Interviewer: Let's open with the surface the binder covers. The target is Sushi domain-containing protein from *Dreissena polymorpha*, and the binder is an antibody Fv, a VH paired with a VL.
Target sequence: MTQILSFSVMCQTPPVVDHAVDDGHQEQIFFTSGSQVTYTCAHGYSTDGDARATCGGNGEWLELTLMCTR
Starting binder, VH and VL: VH: EVQLQESGPGLVKPGGSLSLSCAASGFTFSDYLMSWVRQTPERGLEWVAYILSEGEANYAPSTVKGRFTVSRDNAKNTLYLQMNSLTSEDTAVYYCAALEPFKPSGFQYWGQGTLVTVSS VL: DIQMTQSPASLSASVGDRVTITCRASENVRKLVAWYQQKPGKSPKLLVYNADKLKEGVPSRFSGSGSGTDFSLTISSLQPEDFATYYCQHSYRGSWTFGSGTKLEIK

The predicted pose of the binder on its target:
Amino acid sequence: MTQILSFSVMCQTPPVVDHAVDDGHQEQIFFTSGSQVTYTCAHGYSTDGDARATCGGNGEWLELTLMCTR
Amino acid sequence: EVQLQESGPGLVKPGGSLSLSCAASGFTFSDYLMSWVRQTPERGLEWVAYILSEGEANYAPSTVKGRFTVSRDNAKNTLYLQMNSLTSEDTAVYYCAALEPFKPSGFQYWGQGTLVTVSS
Amino acid sequence: DIQMTQSPASLSASVGDRVTITCRASENVRKLVAWYQQKPGKSPKLLVYNADKLKEGVPSRFSGSGSGTDFSLTISSLQPEDFATYYCQHSYRGSWTFGSGTKLEIK
């Protein structure tokens, strides 16, 4: 299919967050618009900020502000 | 048998433009991310751009600086690279390559390469 | 852009030797690293993807390892056909940059 059908831009791999893991498909390098992944801080770290990322129509992961702090 | 075959003129003056194409066969072209990769002895392999089957593209910003456009025609199984405002830094062998985008992968298929020379 | 710093730049070795080539990413790229072999006058050939998975048909003497920023390619017992240039590449995010290559020469 060509651009005439106007598909949303794909996101690349969710960003790495220090001391956290995401629940996305770990072997996938492109994600469709609207995909959501949730991060979990490693044991011994406190969750600070929003731990959910959503693939926007512009190809950027949105809403994620998570910092894992001790 | 998978085949990727690059074509296009081999010599252009600085400031000029050049179009490359890559004809593909032996696989379902529309299932693959297609890419241009170039090479010189001094710089080795250098990723230039990729394009997804639906037309979304990504470019190496430090090397192409808005001068190159990748496109594809899935009905013709052909990948294209439009190169404008060429300089001697763009002299390289240009490869066409293919990758499966929704699986763990690297570039599984490569063309033979085509030499682009930018010279006065 | 994420840089891939590959070392060594060149290496001399004998048939039967065990060799290891390394690649360091300037940021965490998960396991999204591939390794390629290239012989003079030929196109690159995929050896390893996703850091440690061997491409079908590649001899088992090749292996990859690593995650995050540190990656390696090992050839456990060099054969005459293994003398080539080797490149790493990431596909994590942004530009899909290659390492600068390691030329493996016969001693």
What does the binder meet there?

Designer: Mostly loops. In the starting model, VH lies over the target's Phe7, Val9, Met10, Gln12 and Phe30, a largely greasy patch. VL covers Thr13, Pro14, Pro15, Val16 and Ile29, and its Arg30 forms a salt bridge with the target's Asp22. Residue numbers simply count along each chain. Every structure here is computed, and every effect I report rests on a structure prediction model's interface score, not on a measurement. Each trial alters the current lead, which changes only when a variant is predicted to be better.

Interviewer: Trial 1 is VH p.Glu56Arg, in CDR-H2. In terms of binding, is it an improvement or a regression over the starting design?

Designer: Neither; it is predicted to perform about on par, so the start remains the current lead. Glu56 packs against the target's Val9 and Met10 and hydrogen-bonds to the backbone of Met10. Arg56 keeps that hydrogen bond but loses the packing. Contacts shift elsewhere too, with some gained and some lost, which may be why the balance hardly moves.

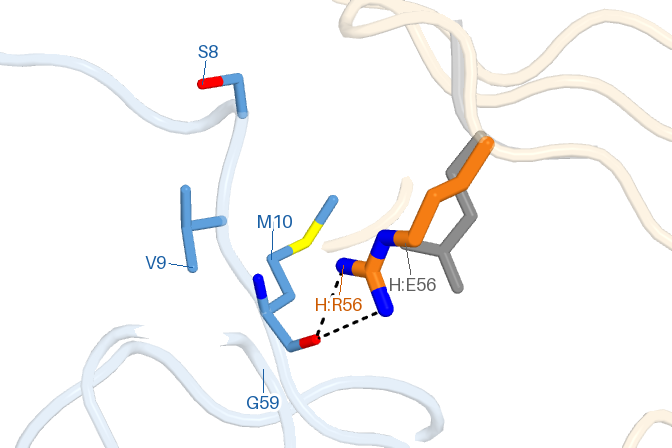
VH p.Glu56Arg near target residues Ser8, Val9, Met10 and Gly59, with the old binder laid onto the new pose: old side chain gray, new one orange, target residues blue. Only one of the repeated predictions is pictured each time, with dashes for its possible hydrogen bonds; the text goes by what most predictions agree on, which may be fewer bonds.

Interviewer: Trial 2 moves to CDR-L1, with VL p.Leu32Ile. For my report I need a short answer: what is the expected effect on binding?

Designer: Expected to have no clear effect, and the lead stays. Leu32 packs on the target's Thr13 and Ile29; Ile32 keeps only Ile29. The two side chains are equally greasy and the same size, so the contact with Ile29 probably preserves most of what matters.

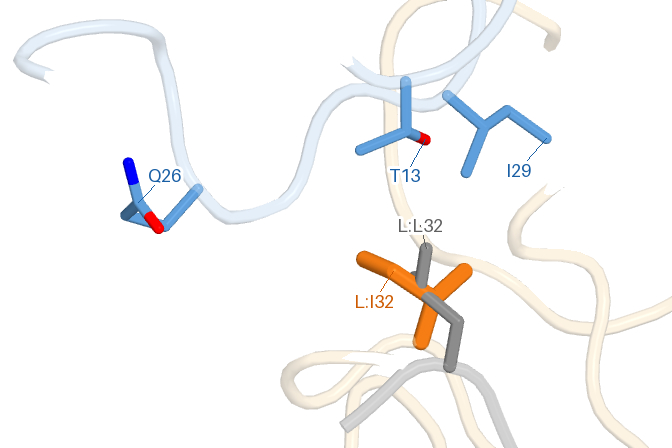
VL p.Leu32Ile beside target residues Thr13, Gln26 and Ile29.

Interviewer: Trial 3 is VL p.Arg93Lys, in CDR-L3. Any binding penalty?

Designer: Yes, a predicted penalty, so the replacement is dropped. Arg93 hydrogen-bonds to the backbone of the target's Thr13 and packs on Pro15. Lys93 has neither contact and only grazes Gln12. Both carry a positive charge, so charge alone evidently isn't enough; lysine has fewer groups for hydrogen bonding, which may be the difference.

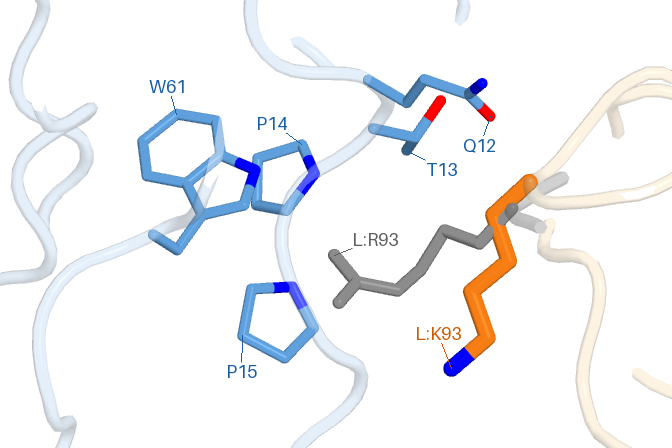
VL p.Arg93Lys with target residues Gln12, Thr13, Pro14, Pro15 and Trp61.

Interviewer: Trial 4 is VH p.Tyr50Gly, in CDR-H2. Does it strengthen or weaken the complex with the target?

Designer: It weakens it, by the prediction, and the lead is unchanged. Tyr50 hydrogen-bonds to the target's Gln12 and packs on Phe30. Glycine has no side chain to do either, and the model can't place it reliably against the target. Losing both the ring and its polar group is the likely cost.

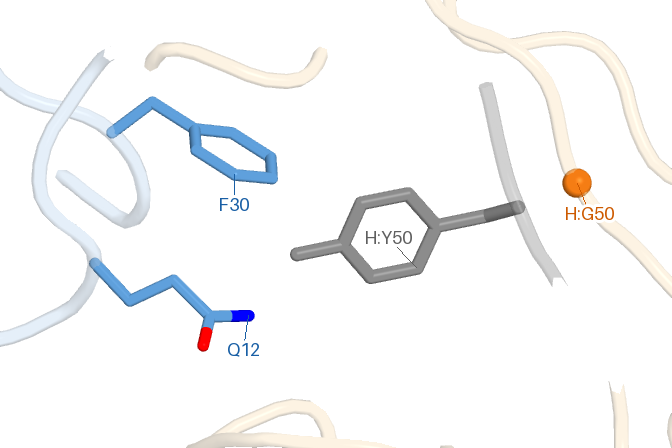
VH p.Tyr50Gly facing target residues Gln12 and Phe30.

Interviewer: Trial 5 returns to VH position 56 with p.Glu56Leu. Improvement or regression over the current lead?

Designer: Neither; the two are predicted to be roughly level, and the lead stands. Leu56 still packs on the target's Met10, but gives up the contact with Val9 and the hydrogen bond to Met10's backbone. A greasy side chain suits Met10, which may offset the lost polar contact.

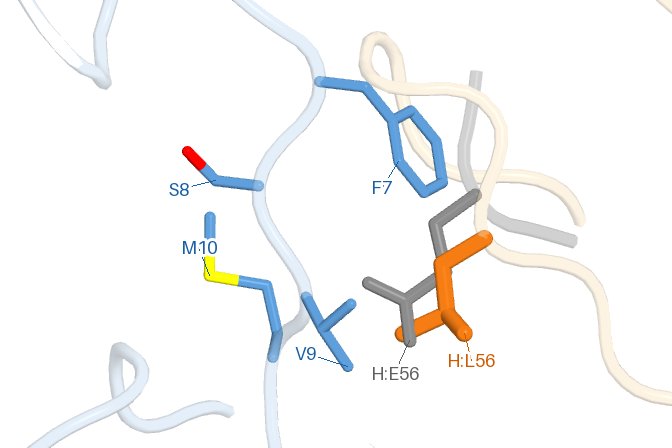
VH p.Glu56Leu near target residues Phe7, Ser8, Val9 and Met10.

Interviewer: Trial 6 is VH p.Pro104Arg, in CDR-H3. In brief, what is the expected effect on binding?

Designer: No clear effect expected, so it isn't carried forward. Pro104 packs on the target's Glu27. Arginine could in principle pair with that acid, but the model shows no such salt bridge, only a faint touch on Ile29. VL Arg93 also loses its packing on Pro15. The contacts look poorer, and they don't explain why the prediction holds level.

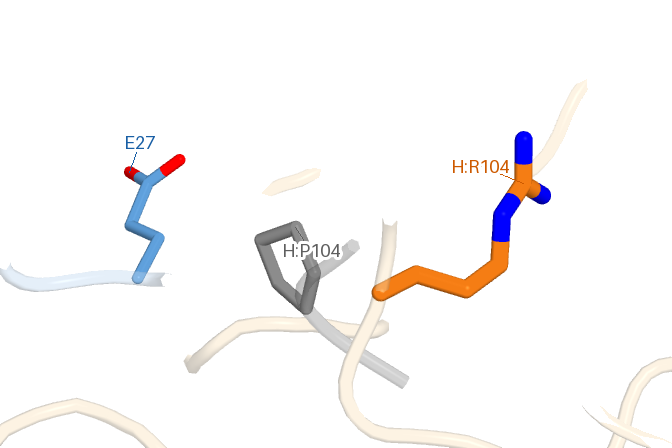
VH p.Pro104Arg with target residue Glu27.

Interviewer: Trial 7 is VL p.Ser91Tyr, in CDR-L3. Any binding penalty?

Designer: None; it's a bonus, and a large one by the prediction. This variant becomes the current lead. Ser91 scarcely reaches the target's Ile29, whereas Tyr91 packs on it. The larger side chain probably fills space that serine leaves open, though one added contact may not account for so large an effect.

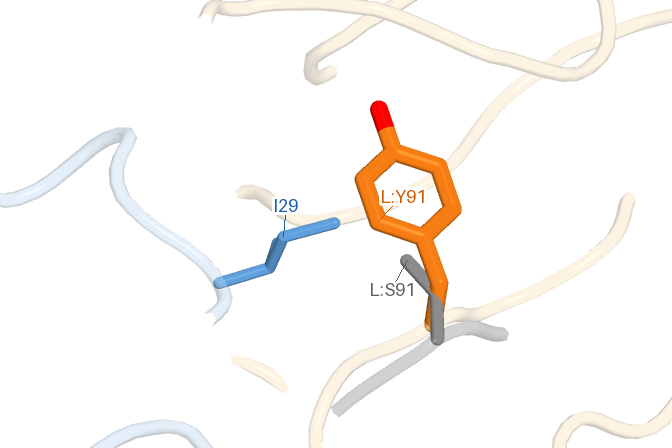
VL p.Ser91Tyr against target residue Ile29.

Interviewer: Trial 8 puts VH p.Glu56Arg onto the lead that now carries Tyr91. Does it strengthen or weaken the complex?

Designer: It weakens it, and the predicted loss is large; the lead stays. As before, arginine keeps the hydrogen bond to Met10's backbone and loses the packing on Val9 and Met10. This time VL Arg30 loses its contacts with Pro14 and Val16, and VL Asp52 sits near the target's Glu27, where like charges should repel. Those shifts may contribute, but the same replacement was about neutral on the start, so its cost seems to depend on the background.

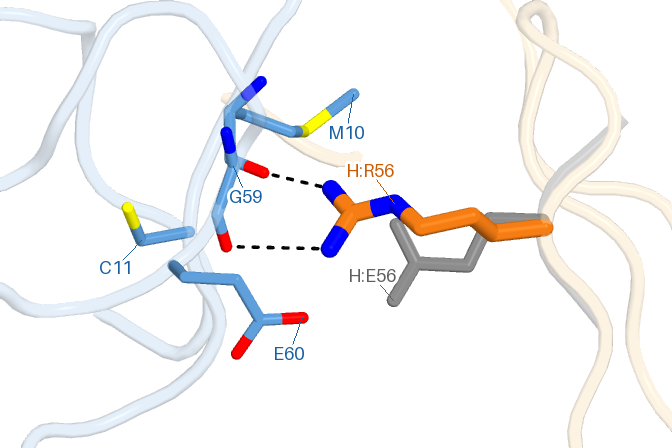
VH p.Glu56Arg on the Tyr91 lead, with target residues Met10, Cys11, Gly59 and Glu60 and the old binder laid onto the new pose.

Interviewer: Trial 9 is VH p.Leu52Phe, in CDR-H2. Improvement or regression?

Designer: Neither; the prediction puts it about even, and Leu52 is kept. Both side chains pack on the target's Met10 and Phe30. The bulkier ring adds no new partner, and VH Phe102 loses its own packing on Phe30, so the greasy contact may simply be shared out differently.

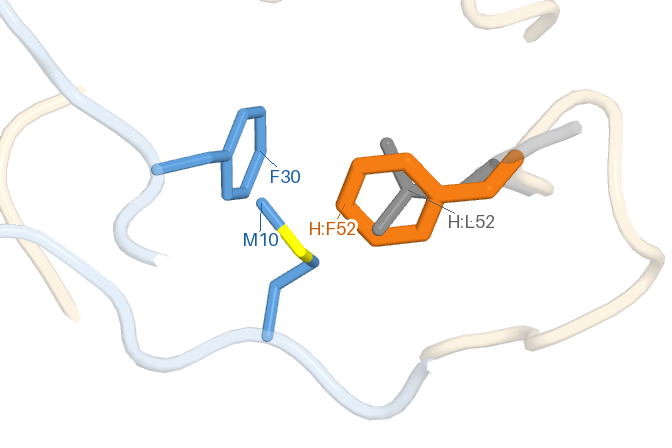
VH p.Leu52Phe over target residues Met10 and Phe30.

Interviewer: Trial 10 is VL p.Lys31His, in CDR-L1. What is the expected effect on binding?

Designer: Expected to diminish it, so the lead stays. That is surprising from the contacts alone: Lys31 has no steady partner, while His31 packs on the target's Gln26 and hydrogen-bonds to its backbone. However, the neighboring Arg30 loses its own hydrogen bond to Gln26. The new contact may partly replace a useful old one, but that doesn't fully explain the loss.

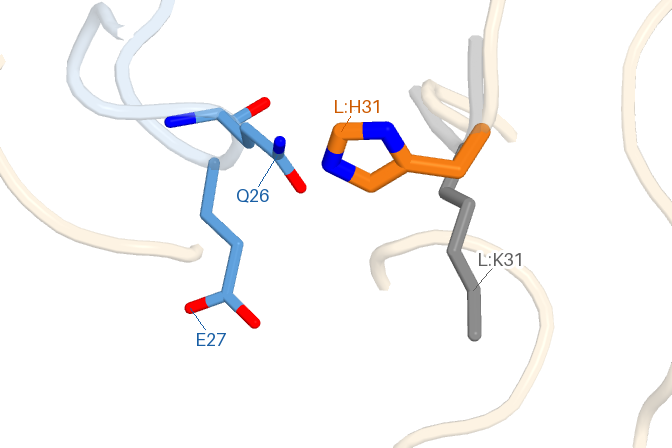
VL p.Lys31His near target residues Gln26 and Glu27.

Interviewer: Trial 11 tries VL p.Arg93Lys again, now on the Tyr91 lead. Any binding penalty?

Designer: Yes, a penalty is predicted here as well, and arginine is retained. Arg93 hydrogen-bonds to the backbone of Thr13 and packs on Thr13 and Pro15. Lys93 packs on Gln12 instead. The result matches the earlier background, which supports the inference that arginine's hydrogen bonding matters here, not just its charge.

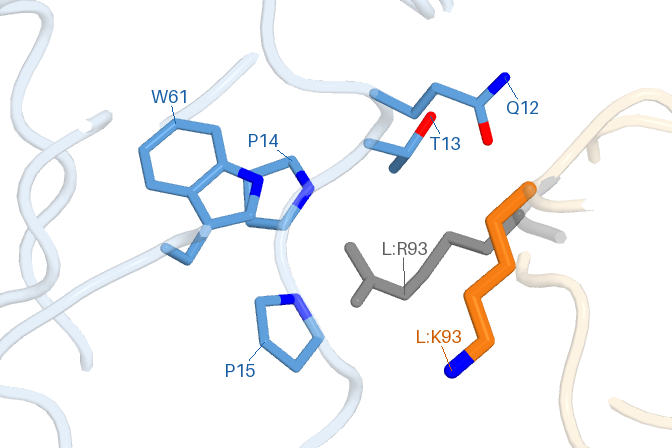
VL p.Arg93Lys on the Tyr91 lead, with target residues Gln12, Thr13, Pro14, Pro15 and Trp61.

Interviewer: Trial 12 is VL p.Tyr92Trp, in CDR-L3. Does it strengthen or weaken the complex?

Designer: It weakens it, with a large predicted loss, and the lead is unchanged. Tyr92 packs on the target's Thr13 and Val16, its backbone hydrogen-bonds to Thr13, and its side chain hydrogen-bonds to the backbone of Val16. Trp92 keeps the packing but neither hydrogen bond. Tryptophan is larger and lacks tyrosine's hydroxyl, so size and lost polarity may both count.

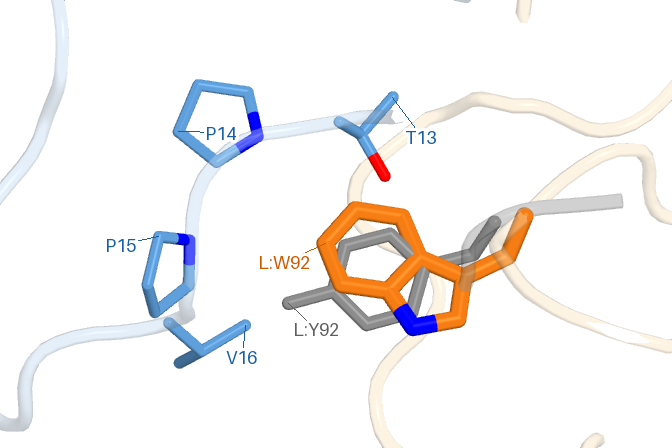
VL p.Tyr92Trp with target residues Thr13, Pro14, Pro15 and Val16.

Interviewer: Trial 13 is VH p.Phe102Leu, in CDR-H3. Improvement or regression over the current lead?

Designer: A regression, by the prediction, so Phe102 stays. It packs on the target's Met10 and Phe30, while Leu102 only brushes them. Leucine is greasy too, but smaller and without an aromatic ring, so it probably covers less of this patch.

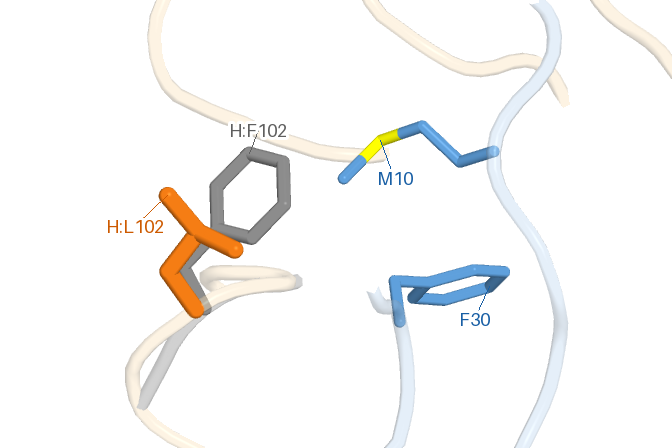
VH p.Phe102Leu facing target residues Met10 and Phe30.

Interviewer: Trial 14 is VL p.Tyr91Asn, at the position altered in trial 7. What is the expected effect on binding?

Designer: No clear effect expected, and Tyr91 remains in the lead. Asn91 makes only light contact with the target's Ile29, where Tyr91 packs firmly. So that packing can't be the whole reason tyrosine outdid serine. Asparagine is also larger than serine and uncharged, which may be part of what this position needs.

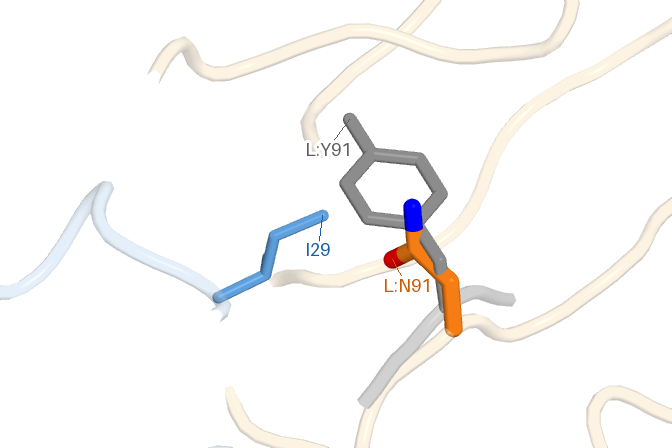
VL p.Tyr91Asn beside target residue Ile29.

Interviewer: Trial 15 is VH p.Pro101Phe, in CDR-H3. Any binding penalty?

Designer: None; it's a predicted bonus, and a plain one. The current lead now carries Phe101 along with Tyr91. Pro101 packs on the target's Phe30 alone, whereas Phe101 packs on both Met10 and Phe30. Its neighbor Phe102 gives up those same two contacts, so the new ring seems to take over the greasy patch, perhaps filling it better.

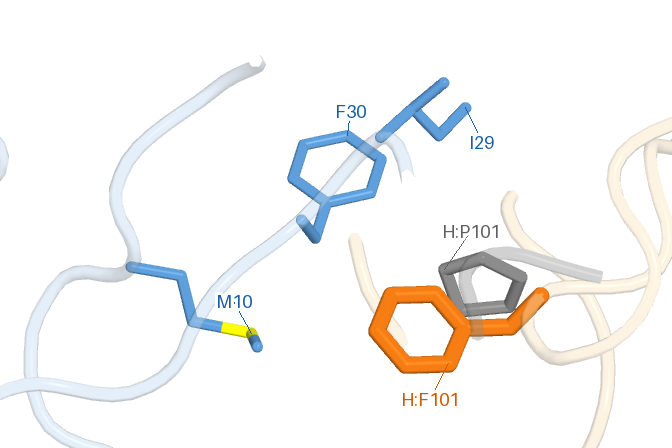
VH p.Pro101Phe with target residues Met10, Ile29 and Phe30.

Interviewer: Trial 16 is VL p.Tyr91Glu, on that updated lead. Does it strengthen or weaken the complex?

Designer: It weakens it, and the predicted loss is large, so tyrosine stays. Glu91 only skims the target's Thr13 and Ile29, and VL Arg30 loses its hydrogen bond to Gln26. Asparagine touched Ile29 just as lightly without a clear loss, so the negative charge beside a greasy residue is the likelier problem.

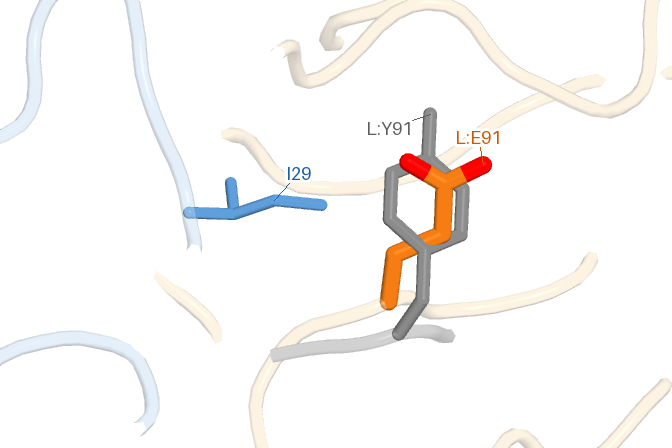
VL p.Tyr91Glu near target residue Ile29.

Interviewer: Trial 17 is VH p.Asn58Phe, in CDR-H2. Improvement or regression?

Designer: A regression is predicted, and Asn58 is kept. Both side chains make only marginal contact with the target's Gln12, so the contacts don't explain the loss. Perhaps a large greasy ring is poorly placed beside a polar residue when it gains no packing.

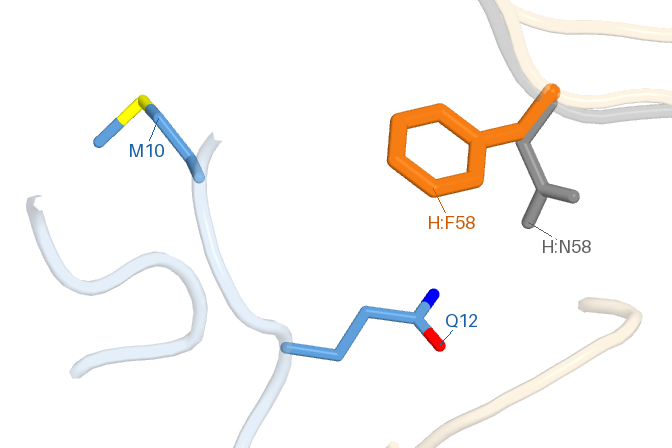
VH p.Asn58Phe with target residues Met10 and Gln12.

Interviewer: Trial 18 tests VH p.Glu56Arg on the lead with both Tyr91 and Phe101. What is the expected effect on binding?

Designer: Expected to diminish it, so Glu56 stays. Arg56 again keeps the hydrogen bond to Met10's backbone but loses the packing on Val9. Phe102 regains Met10 and Phe30, yet Tyr50 loses Phe30, Leu52 loses Met10, and VL Arg30 loses its hydrogen bond to Gln26. Those losses probably outweigh the gains.

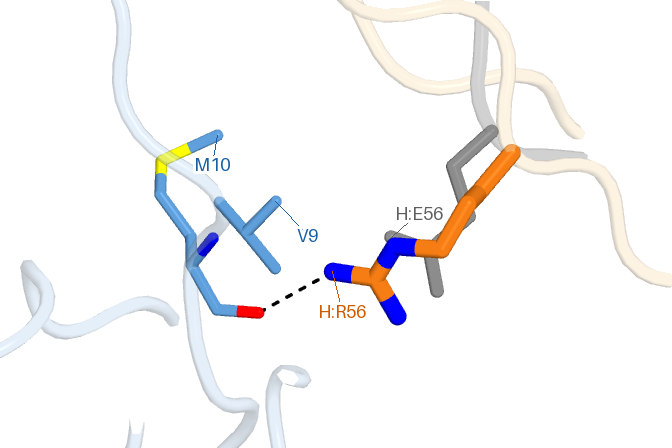
VH p.Glu56Arg on the Tyr91 and Phe101 lead, with target residues Val9 and Met10 and the old binder laid onto the new pose.

Interviewer: Which design finishes as the overall best?

Designer: The start plus two replacements, VL p.Ser91Tyr and VH p.Pro101Phe. It is predicted to be far better than the start, though the model is only moderately confident in its interface.
Final binder, VH and VL: VH: EVQLQESGPGLVKPGGSLSLSCAASGFTFSDYLMSWVRQTPERGLEWVAYILSEGEANYAPSTVKGRFTVSRDNAKNTLYLQMNSLTSEDTAVYYCAALEFFKPSGFQYWGQGTLVTVSS VL: DIQMTQSPASLSASVGDRVTITCRASENVRKLVAWYQQKPGKSPKLLVYNADKLKEGVPSRFSGSGSGTDFSLTISSLQPEDFATYYCQHYYRGSWTFGSGTKLEIK

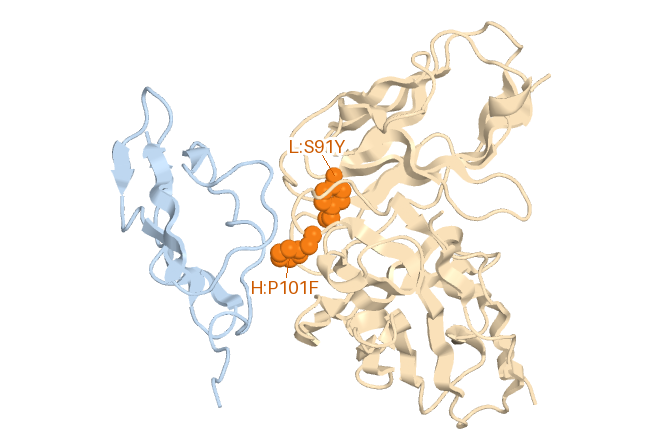
The whole final complex, with the target pale blue, the binder pale orange, and the side chains that differ from the start shown as orange spheres.

Interviewer: So what does this target want from a binder?

Designer: On the VH side, the predictions favor greasy and aromatic side chains over the target's Met10 and Phe30. Tyr50 shouldn't be stripped to glycine, and position 52 accepts leucine or phenylalanine. In CDR-H3, Phe101 helps, while trimming Phe102 to leucine hurt when position 101 was still proline; that trim is untested beside Phe101. At position 56, glutamate is the safe choice: leucine looked neutral on the start, while arginine went from neutral there to harmful on both later leads. Phenylalanine at position 58 is best avoided.

On the VL side, the predictions favor precise polar contacts. Keep Arg93 rather than lysine, and Tyr92 rather than tryptophan, for their hydrogen bonds around Thr13 and Val16. Arg30, with its salt bridge to Asp22, looks valuable but was never replaced. Lys31 is better left alone than changed to histidine, and position 32 tolerates leucine or isoleucine. Position 91, near Ile29, favors tyrosine over serine, appears to accept asparagine, and should not carry glutamate's negative charge.